# Substitutions in a minibinder for UPF0102 protein JO040_04925

Our target was UPF0102 protein JO040_04925, from a Gemmatimonadota bacterium.

Target sequence: MEESPRRPARPSGKPLGDRGEELAARHLSERGWTVLNRNFRMGRKEIDLVARRGEVVAFVEVKTRAGRGYGHPLEAITWKKRREIQQVAAAWVERYGRDGDVYRFDAVAVLVLGGGEPVVEHVEDAWRM

Starting minibinder sequence: DVDEEELKNFREMVRLVKGYKSLDEGIEVFKRFSKLKLKNEEFRKYQNSWLGRIKLKVYANGTDEQKERFKEILR

Predicted complex (target, then binder):
Amino acid sequence: MEESPRRPARPSGKPLGDRGEELAARHLSERGWTVLNRNFRMGRKEIDLVARRGEVVAFVEVKTRAGRGYGHPLEAITWKKRREIQQVAAAWVERYGRDGDVYRFDAVAVLVLGGGEPVVEHVEDAWRM
Amino acid sequence: DVDEEELKNFREMVRLVKGYKSLDEGIEVFKRFSKLKLKNEEFRKYQNSWLGRIKLKVYANGTDEQKERFKEILR
């Protein structure tokens, strides 16, 4: 039966990227991070997750791929994308930063496998300024 | 346990990293305090945090000239 675009979505019909973000957030939470924001926006730019563990605040890019094809989910984050994330991070820090916080740019790779558990890898310090 | 000179330097740093008004001033504040050696662990933590905020603002919002000036400070 073909999918119908008119069907009321959710909770069971999440797009792949939304599912990847959910898996990334759960992965971080299970490892002691508190997810402070999802999809924190500045204009057209956004950070997928902002998370804290102790005094470390990580600005997290989530990369999601389905597991059917060849492809590495942790493709290099382009210079332009890094700059965009840094601009949104600066806005976040201005509004929410605490004395003593240190800031880091991380990535989470999510490989969604049909029928099996997803593979989630948290890459600390995916790039430095 | 903290020596008086270190406390004085720390207090001055806190005032300036929180009080600068322009990015050019922030770069000068960074330059001045990035080489300050602090023995107290909590002071170093706050130093790293607030200098890190200046760095982030420079790379996020600085002009090419401000970024180049900042990079020269970092050696």

The structures here were predicted and the binding outcomes computed from them, so nothing was measured.

## K45F

We began with the starting design as the running best. In its third helix, Lys45 lay against the target's Glu55 and formed a salt bridge with it. This mutant put phenylalanine there.

Against the running best, K45F likely lost on binding, and heavily. The binder could no longer be placed reliably on the target, perhaps because an uncharged ring had nothing to offer the glutamate's charge. Lys45 stayed.

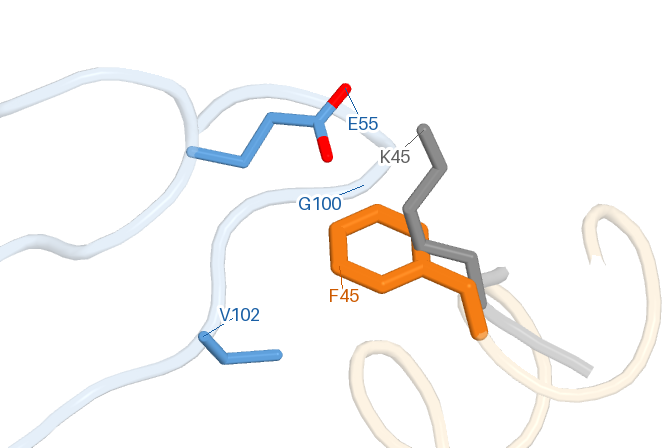
K45F laid onto the earlier design's pose, with the old side chain in gray, the new one in orange, and target residues Glu55, Gly100 and Val102 in blue. In every panel, a dashed line is a polar contact in that particular model; only those that persist from model to model count as bonds in the text.

## W50N

Further along that helix, the binder's Trp50 rested on the target's Asp99, a loop residue, and hydrogen-bonded to it. Here it became asparagine.

The prediction for W50N: a much worse binder. No trustworthy complex emerged. Asparagine can also donate a hydrogen bond, so what mattered may have been the reach and broad surface of tryptophan, which we kept.

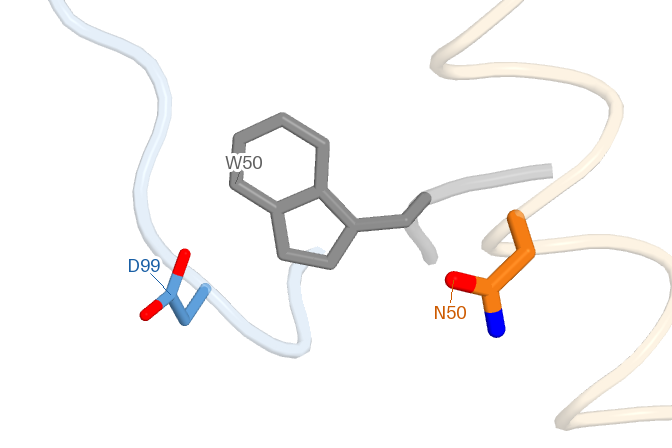
W50N beside the target's Asp99.

## Y59F

The binder's Tyr59, also in the third helix, leaned on the target's Met129. Substituting phenylalanine removed just the hydroxyl.

With Y59F, the binder was expected to bind more tightly, and this mutant became the running best. Phe59 still touched Met129, so the contacts alone did not explain the gain. A wholly nonpolar ring may have been a better partner for the greasy methionine side chain.

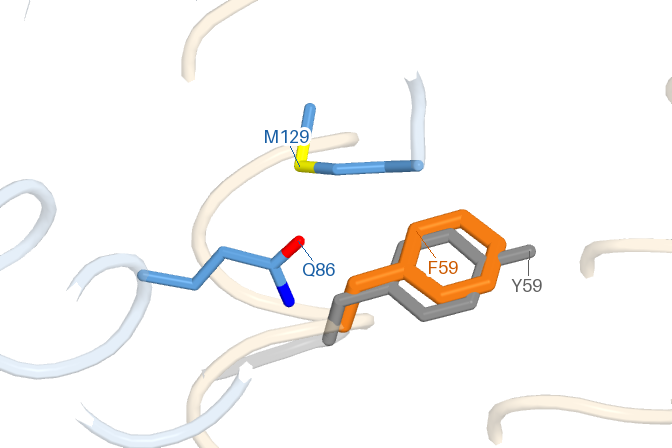
Y59F with the target's Gln86 and Met129.

## F59I

At the same position, we exchanged the Phe59 ring that met the target's Met129 for isoleucine.

When we introduced F59I, what we saw in the prediction was far looser binding, with no dependable placement of the binder. Being hydrophobic was apparently not enough. Tyrosine and phenylalanine had both reached Met129, which a shorter, branched side chain may have struggled to do. Phe59 remained.

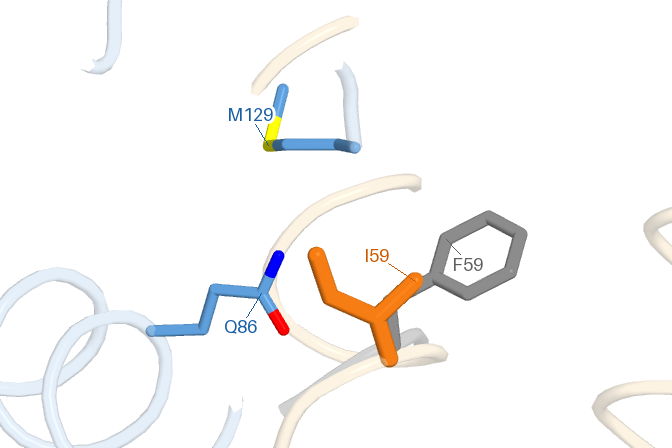
F59I near the target's Gln86 and Met129.

## G52F

The binder's Gly52 sat within the third helix and had no consistent contact with the target. This mutant gave it a phenylalanine side chain.

Predicted affinity for the target after G52F: improved. The new ring reached Tyr103, on a target strand, as well as Met129. It probably covered nonpolar surface that glycine had left open, and replacing a flexible glycine may also have steadied the helix. We carried Phe52 forward alongside Phe59.

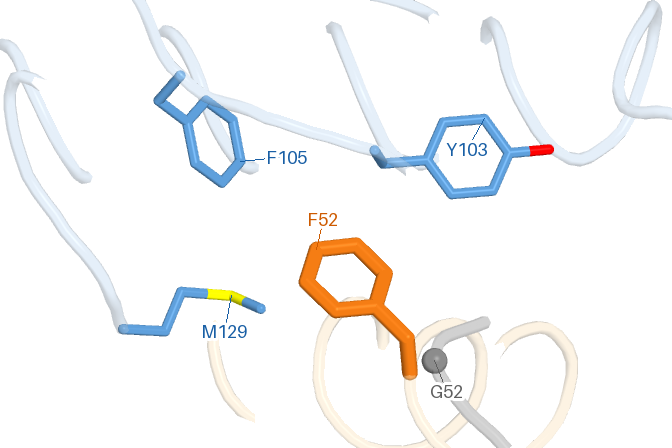
G52F with the target's Tyr103, Phe105 and Met129.

## K55Y

A helical turn away, the binder's Lys55 also lay against the target's Met129. We replaced it with tyrosine.

The K55Y mutant's affinity was estimated to be far lower than that of the running best. Its position on the target became uncertain, leaving no contacts to interpret. The site may have needed lysine's flexibility or its charge, and Lys55 was retained.

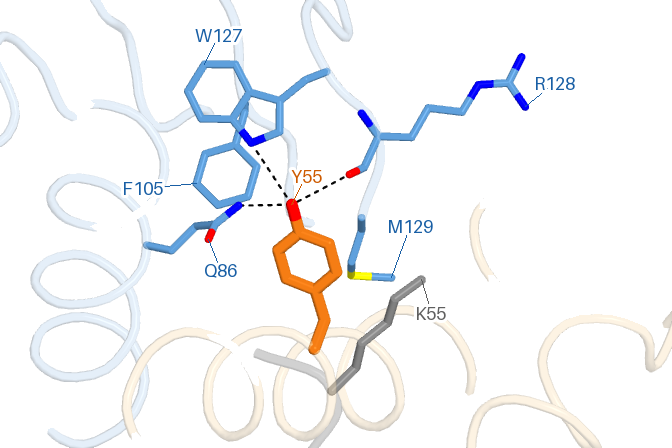
K55Y among the target's Gln86, Phe105, Trp127, Arg128 and Met129.

## F52S

We returned to the binder's Phe52, which touched the target's Tyr103 and Met129, and substituted serine.

Against the running best, F52S likely lost on binding by a wide margin, and no convincing complex was found. Small, polar serine presumably could not replace the ring's packing. Since glycine had also ranked below phenylalanine, the evidence pointed toward a large nonpolar side chain here. Phe52 stayed.

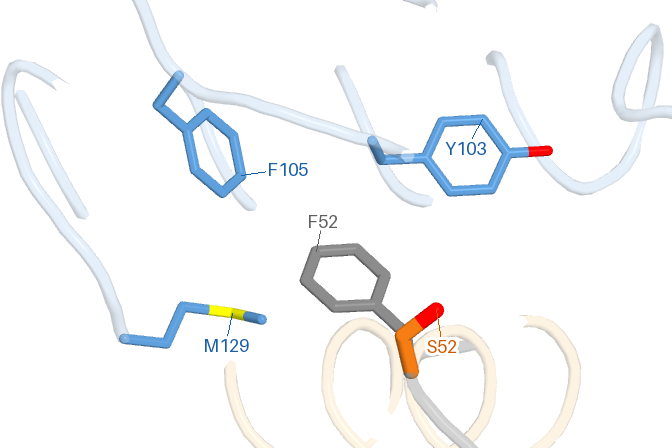
F52S laid onto the earlier design's pose, with the target's Tyr103, Phe105 and Met129.

## A60E

The binder's Ala60 sat against Gln87 on a target helix and made a backbone hydrogen bond to it. This substitution swapped its methyl group for the side chain of glutamate.

A60E, as modelled: a far worse binder. The prediction did not settle on a bound arrangement. One reading was that a long, charged side chain could not fit where the two helices came close. We kept Ala60.

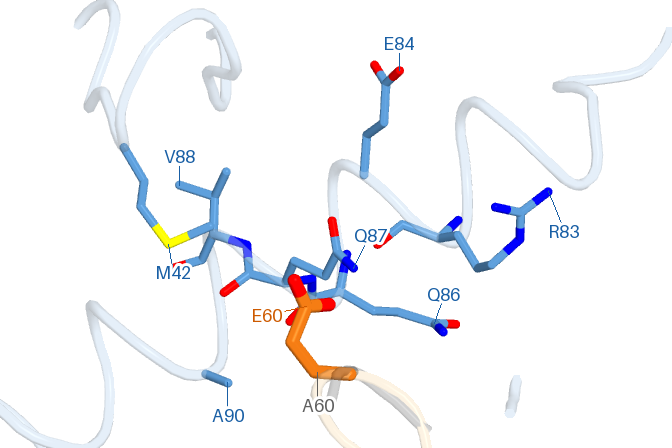
A60E laid onto the earlier design's pose, near target residues including Arg83, Glu84, Gln86, Gln87 and Ala90.

## L56E

The binder's Leu56 nestled among Gln86, Ala89, Ala90 and Val93 of the target helix and also touched Met129. Here it became glutamate.

With L56E, the binder was expected to bind much less tightly, and its placement was no longer credible. Burying a carboxylate in this largely nonpolar patch would probably have stripped it of water without supplying an opposite charge. Leu56 remained.

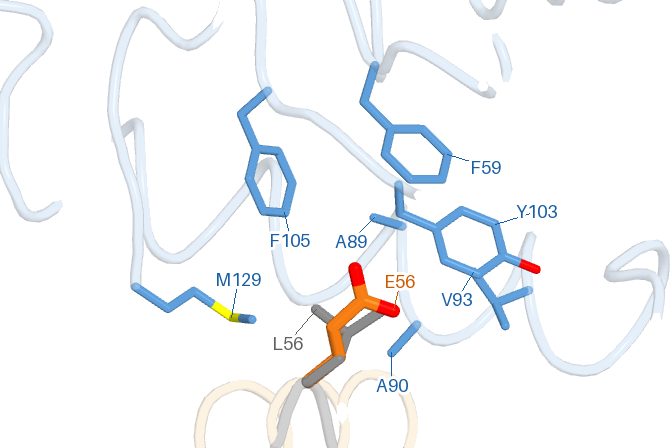
L56E laid onto the earlier design's pose, among target residues including Ala89, Ala90, Val93, Phe105 and Met129.

## K55L

Back at the binder's Lys55, next to the target's Met129, we tried leucine, which is aliphatic and uncharged.

When we introduced K55L, the calculation gave us much looser binding and no well-defined complex. Leucine has no ring, so aromatic bulk could not be the common explanation for this result and tyrosine's. Both substitutions had removed a slender, positively charged chain, which seemed the likelier cause. Lys55 held its place.

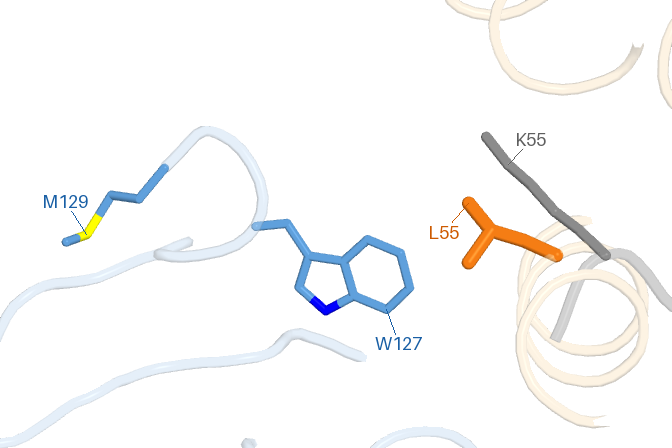
K55L beside the target's Trp127 and Met129.

## A60N

This mutant placed asparagine at the binder's Ala60, the residue that touched and hydrogen-bonded to the target's Gln87.

Computed affinity after A60N: sharply reduced. Where the binder would sit was unclear. Asparagine is neutral, so negative charge could not account for both losses at this position. Extra size or polarity was the more plausible problem, and alanine stayed.

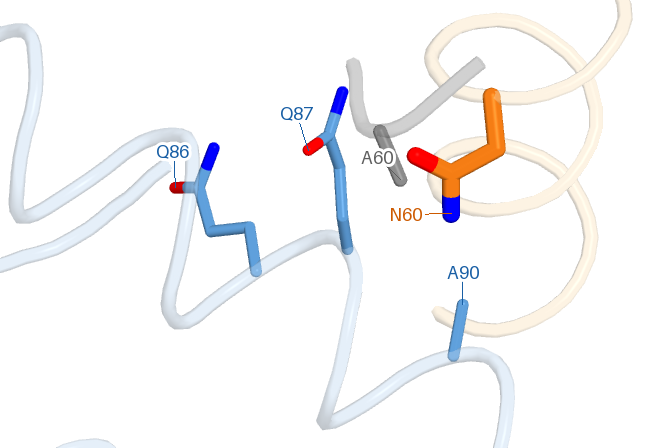
A60N with the target's Gln86, Gln87 and Ala90.

## K55W

We then put tryptophan in place of the binder's Lys55, offering the target's Met129 a broad ring where it had met a thin chain.

The K55W mutant's affinity was estimated to fall far below that of the running best, again without a reliable bound structure. Tyrosine, leucine and tryptophan had now fared alike, although the Met129 contact did not reveal why. Charge and flexibility both remained possible reasons, and we kept lysine.

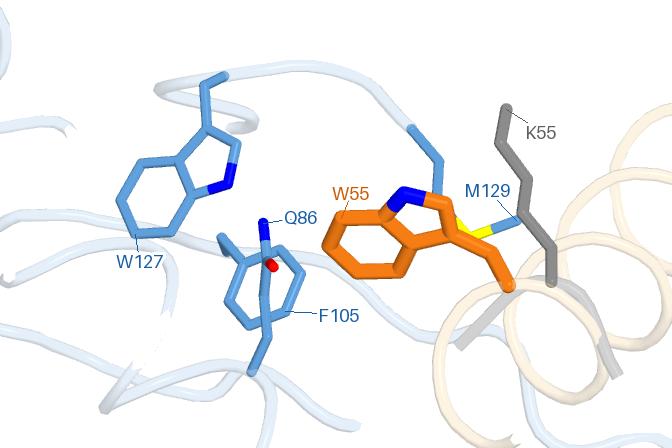
K55W among the target's Gln86, Phe105, Trp127 and Met129.

## N61F

The binder's Asn61, in the third helix, only grazed the target's Gln87. This substitution made it phenylalanine.

Against the running best, N61F likely won on binding. Phe61 lay against the target's Gln87 and Ala90. Nearby, the binder's Ala60 gained contact with the target's Gln86, while Leu56 lost touch with the target's Val93. The ring seemed to extend the packing along the target helix enough to outweigh that loss. Phe61 joined the running best.

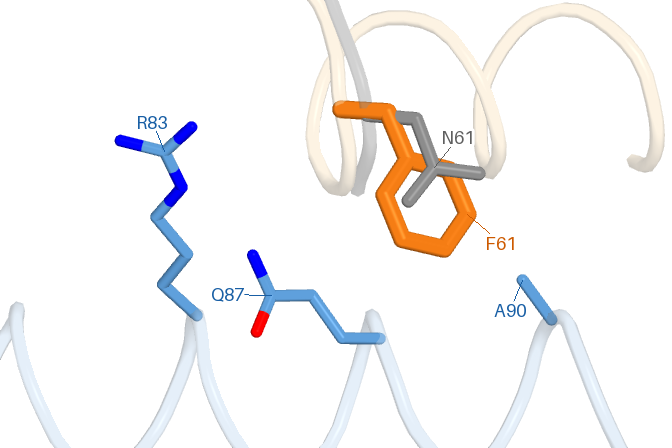
N61F with the target's Arg83, Gln87 and Ala90.

## Y46F

Toward the other end of the third helix, the binder's Tyr46 rested against the target's Asp99. We removed its hydroxyl by substituting phenylalanine.

The prediction for Y46F: a better binder. Phe46 kept the contact, and the binder's Ser49 gained a hydrogen bond to the Asp99 backbone. Losing the hydroxyl may have let the target loop settle more snugly against the helix. We carried this substitution forward too.

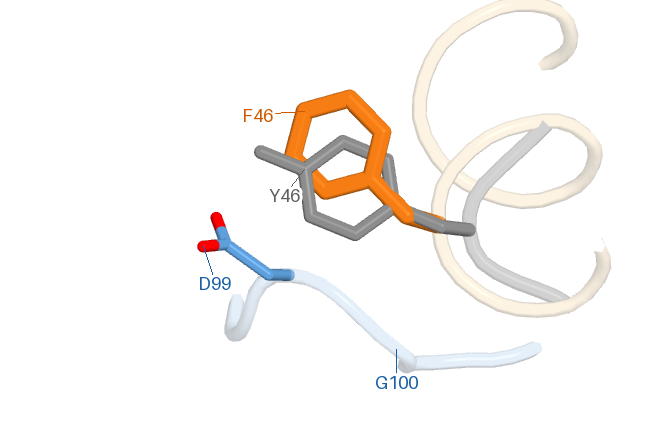
Y46F beside the target's Asp99 and Gly100.

## S49K

The binder's Ser49 now hydrogen-bonded to the target backbone at Asp99 and Asp101 and touched Gly100. Here it became lysine.

With S49K, the binder was expected to bind far less tightly, even though Lys49 formed a salt bridge with Asp99. It also lay along the target's Gly97, Arg98 and Asp99 and hydrogen-bonded to the Gly97 backbone.

Its neighbors changed partners as well. The binder's Lys18 lost its salt bridge to Asp99, and Trp50 its hydrogen bond. Lys45 shifted its packing from the target's Glu55 to Gly100, while Arg53 gained packing and a salt bridge with the target's Glu94. The long lysine had apparently disrupted more than it added, so Ser49 stayed.

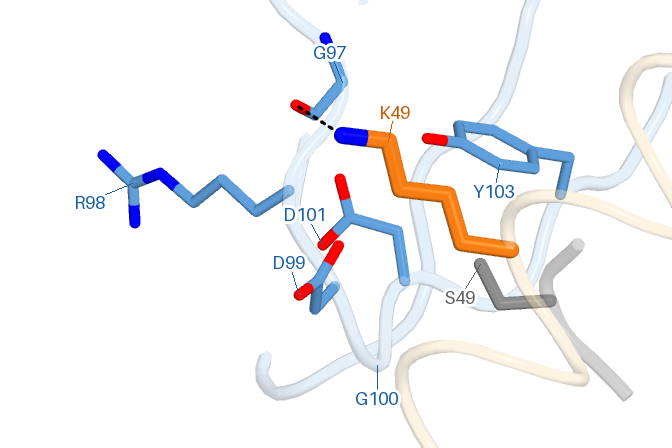
S49K with the target's Gly97, Arg98, Asp99, Gly100, Asp101 and Tyr103.

## L56Y

At this stage the binder's Leu56 touched the target's Gln86, Ala89, Ala90 and Met129. We substituted tyrosine.

When we introduced L56Y, what we saw was much looser predicted binding, with no clear docking arrangement. Tyrosine may have been too large, or its hydroxyl too polar. Together with the glutamate result, that suggested a snug nonpolar site, and we retained leucine.

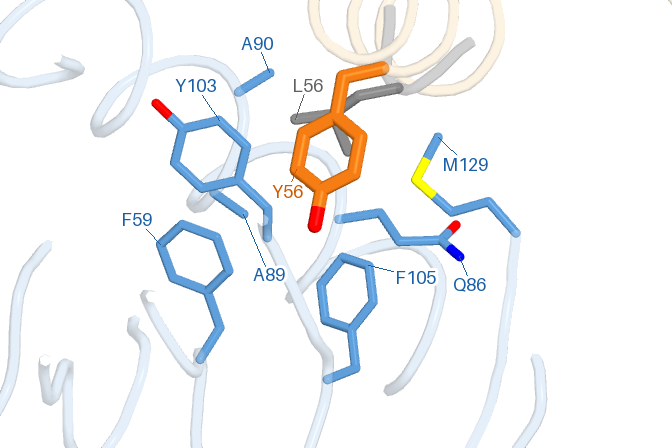
L56Y among target residues including Gln86, Ala89, Ala90, Phe105 and Met129.

## R53W

The binder's Arg53 stretched from the third helix across the target's Val93 and Gly97, hydrogen-bonding to the backbone of Gly97 and Arg98. This mutant replaced it with tryptophan.

The R53W mutant's affinity was estimated to be much lower than that of the running best. Trp53 lay on the target helix at Ala90, Val93 and Glu94, and arginine's hydrogen bonds were gone. The target's Asp99 also lost its salt bridge with the binder's Lys18, its backbone hydrogen bond with Ser49 and its packing with Trp50. Arginine had probably helped hold the whole loop against the binder, and it stayed.

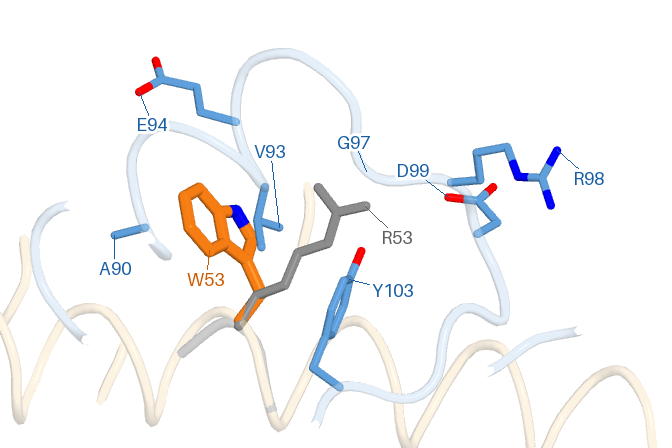
R53W with target residues including Ala90, Val93, Glu94, Gly97, Arg98 and Asp99.

## Y46F, G52F, Y59F and N61F together

The best design overall was the Y46F mutant, which also carried G52F, Y59F and N61F. Its predicted binding ranked far above that of the start, and its interface was modelled with confidence.

Final sequence: DVDEEELKNFREMVRLVKGYKSLDEGIEVFKRFSKLKLKNEEFRKFQNSWLFRIKLKVFAFGTDEQKERFKEILR

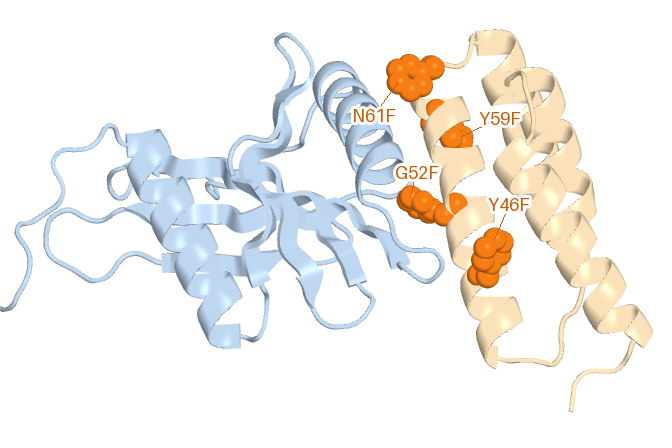
The whole final complex, with the target in pale blue, the binder in pale orange and the side chains that differ from the start as orange spheres.

So what did this target want? The predictions favored an interface carried by the binder's third helix, with nonpolar side chains of the right shape. That meant phenylalanine at 52 and 59 around the target's Met129, with Phe52 also reaching Tyr103, and phenylalanine at 61 against the target's Gln87 and Ala90. Among those rings, they favored medium-sized Leu56, small Ala60 and flexible, charged Lys55.

Around the target's Asp99 loop, the predictions favored a polar network from the binder's Lys18, Ser49, Trp50 and Arg53, with the plain ring of Phe46 alongside. The binder's Lys45 and Lys57 paired with the target's Glu55 and Glu94, respectively, although neither Lys57 nor the first helix's Lys18 was varied.

The choices to avoid, by these predictions, were charge or extra bulk at 56, larger polar residues at 60, a long side chain at 49, and smaller nonaromatic replacements for the rings at 50, 52 and 59. Rings were favored where they added packing at little-used positions, and disfavored where they displaced the positively charged residues at 45, 53 and 55.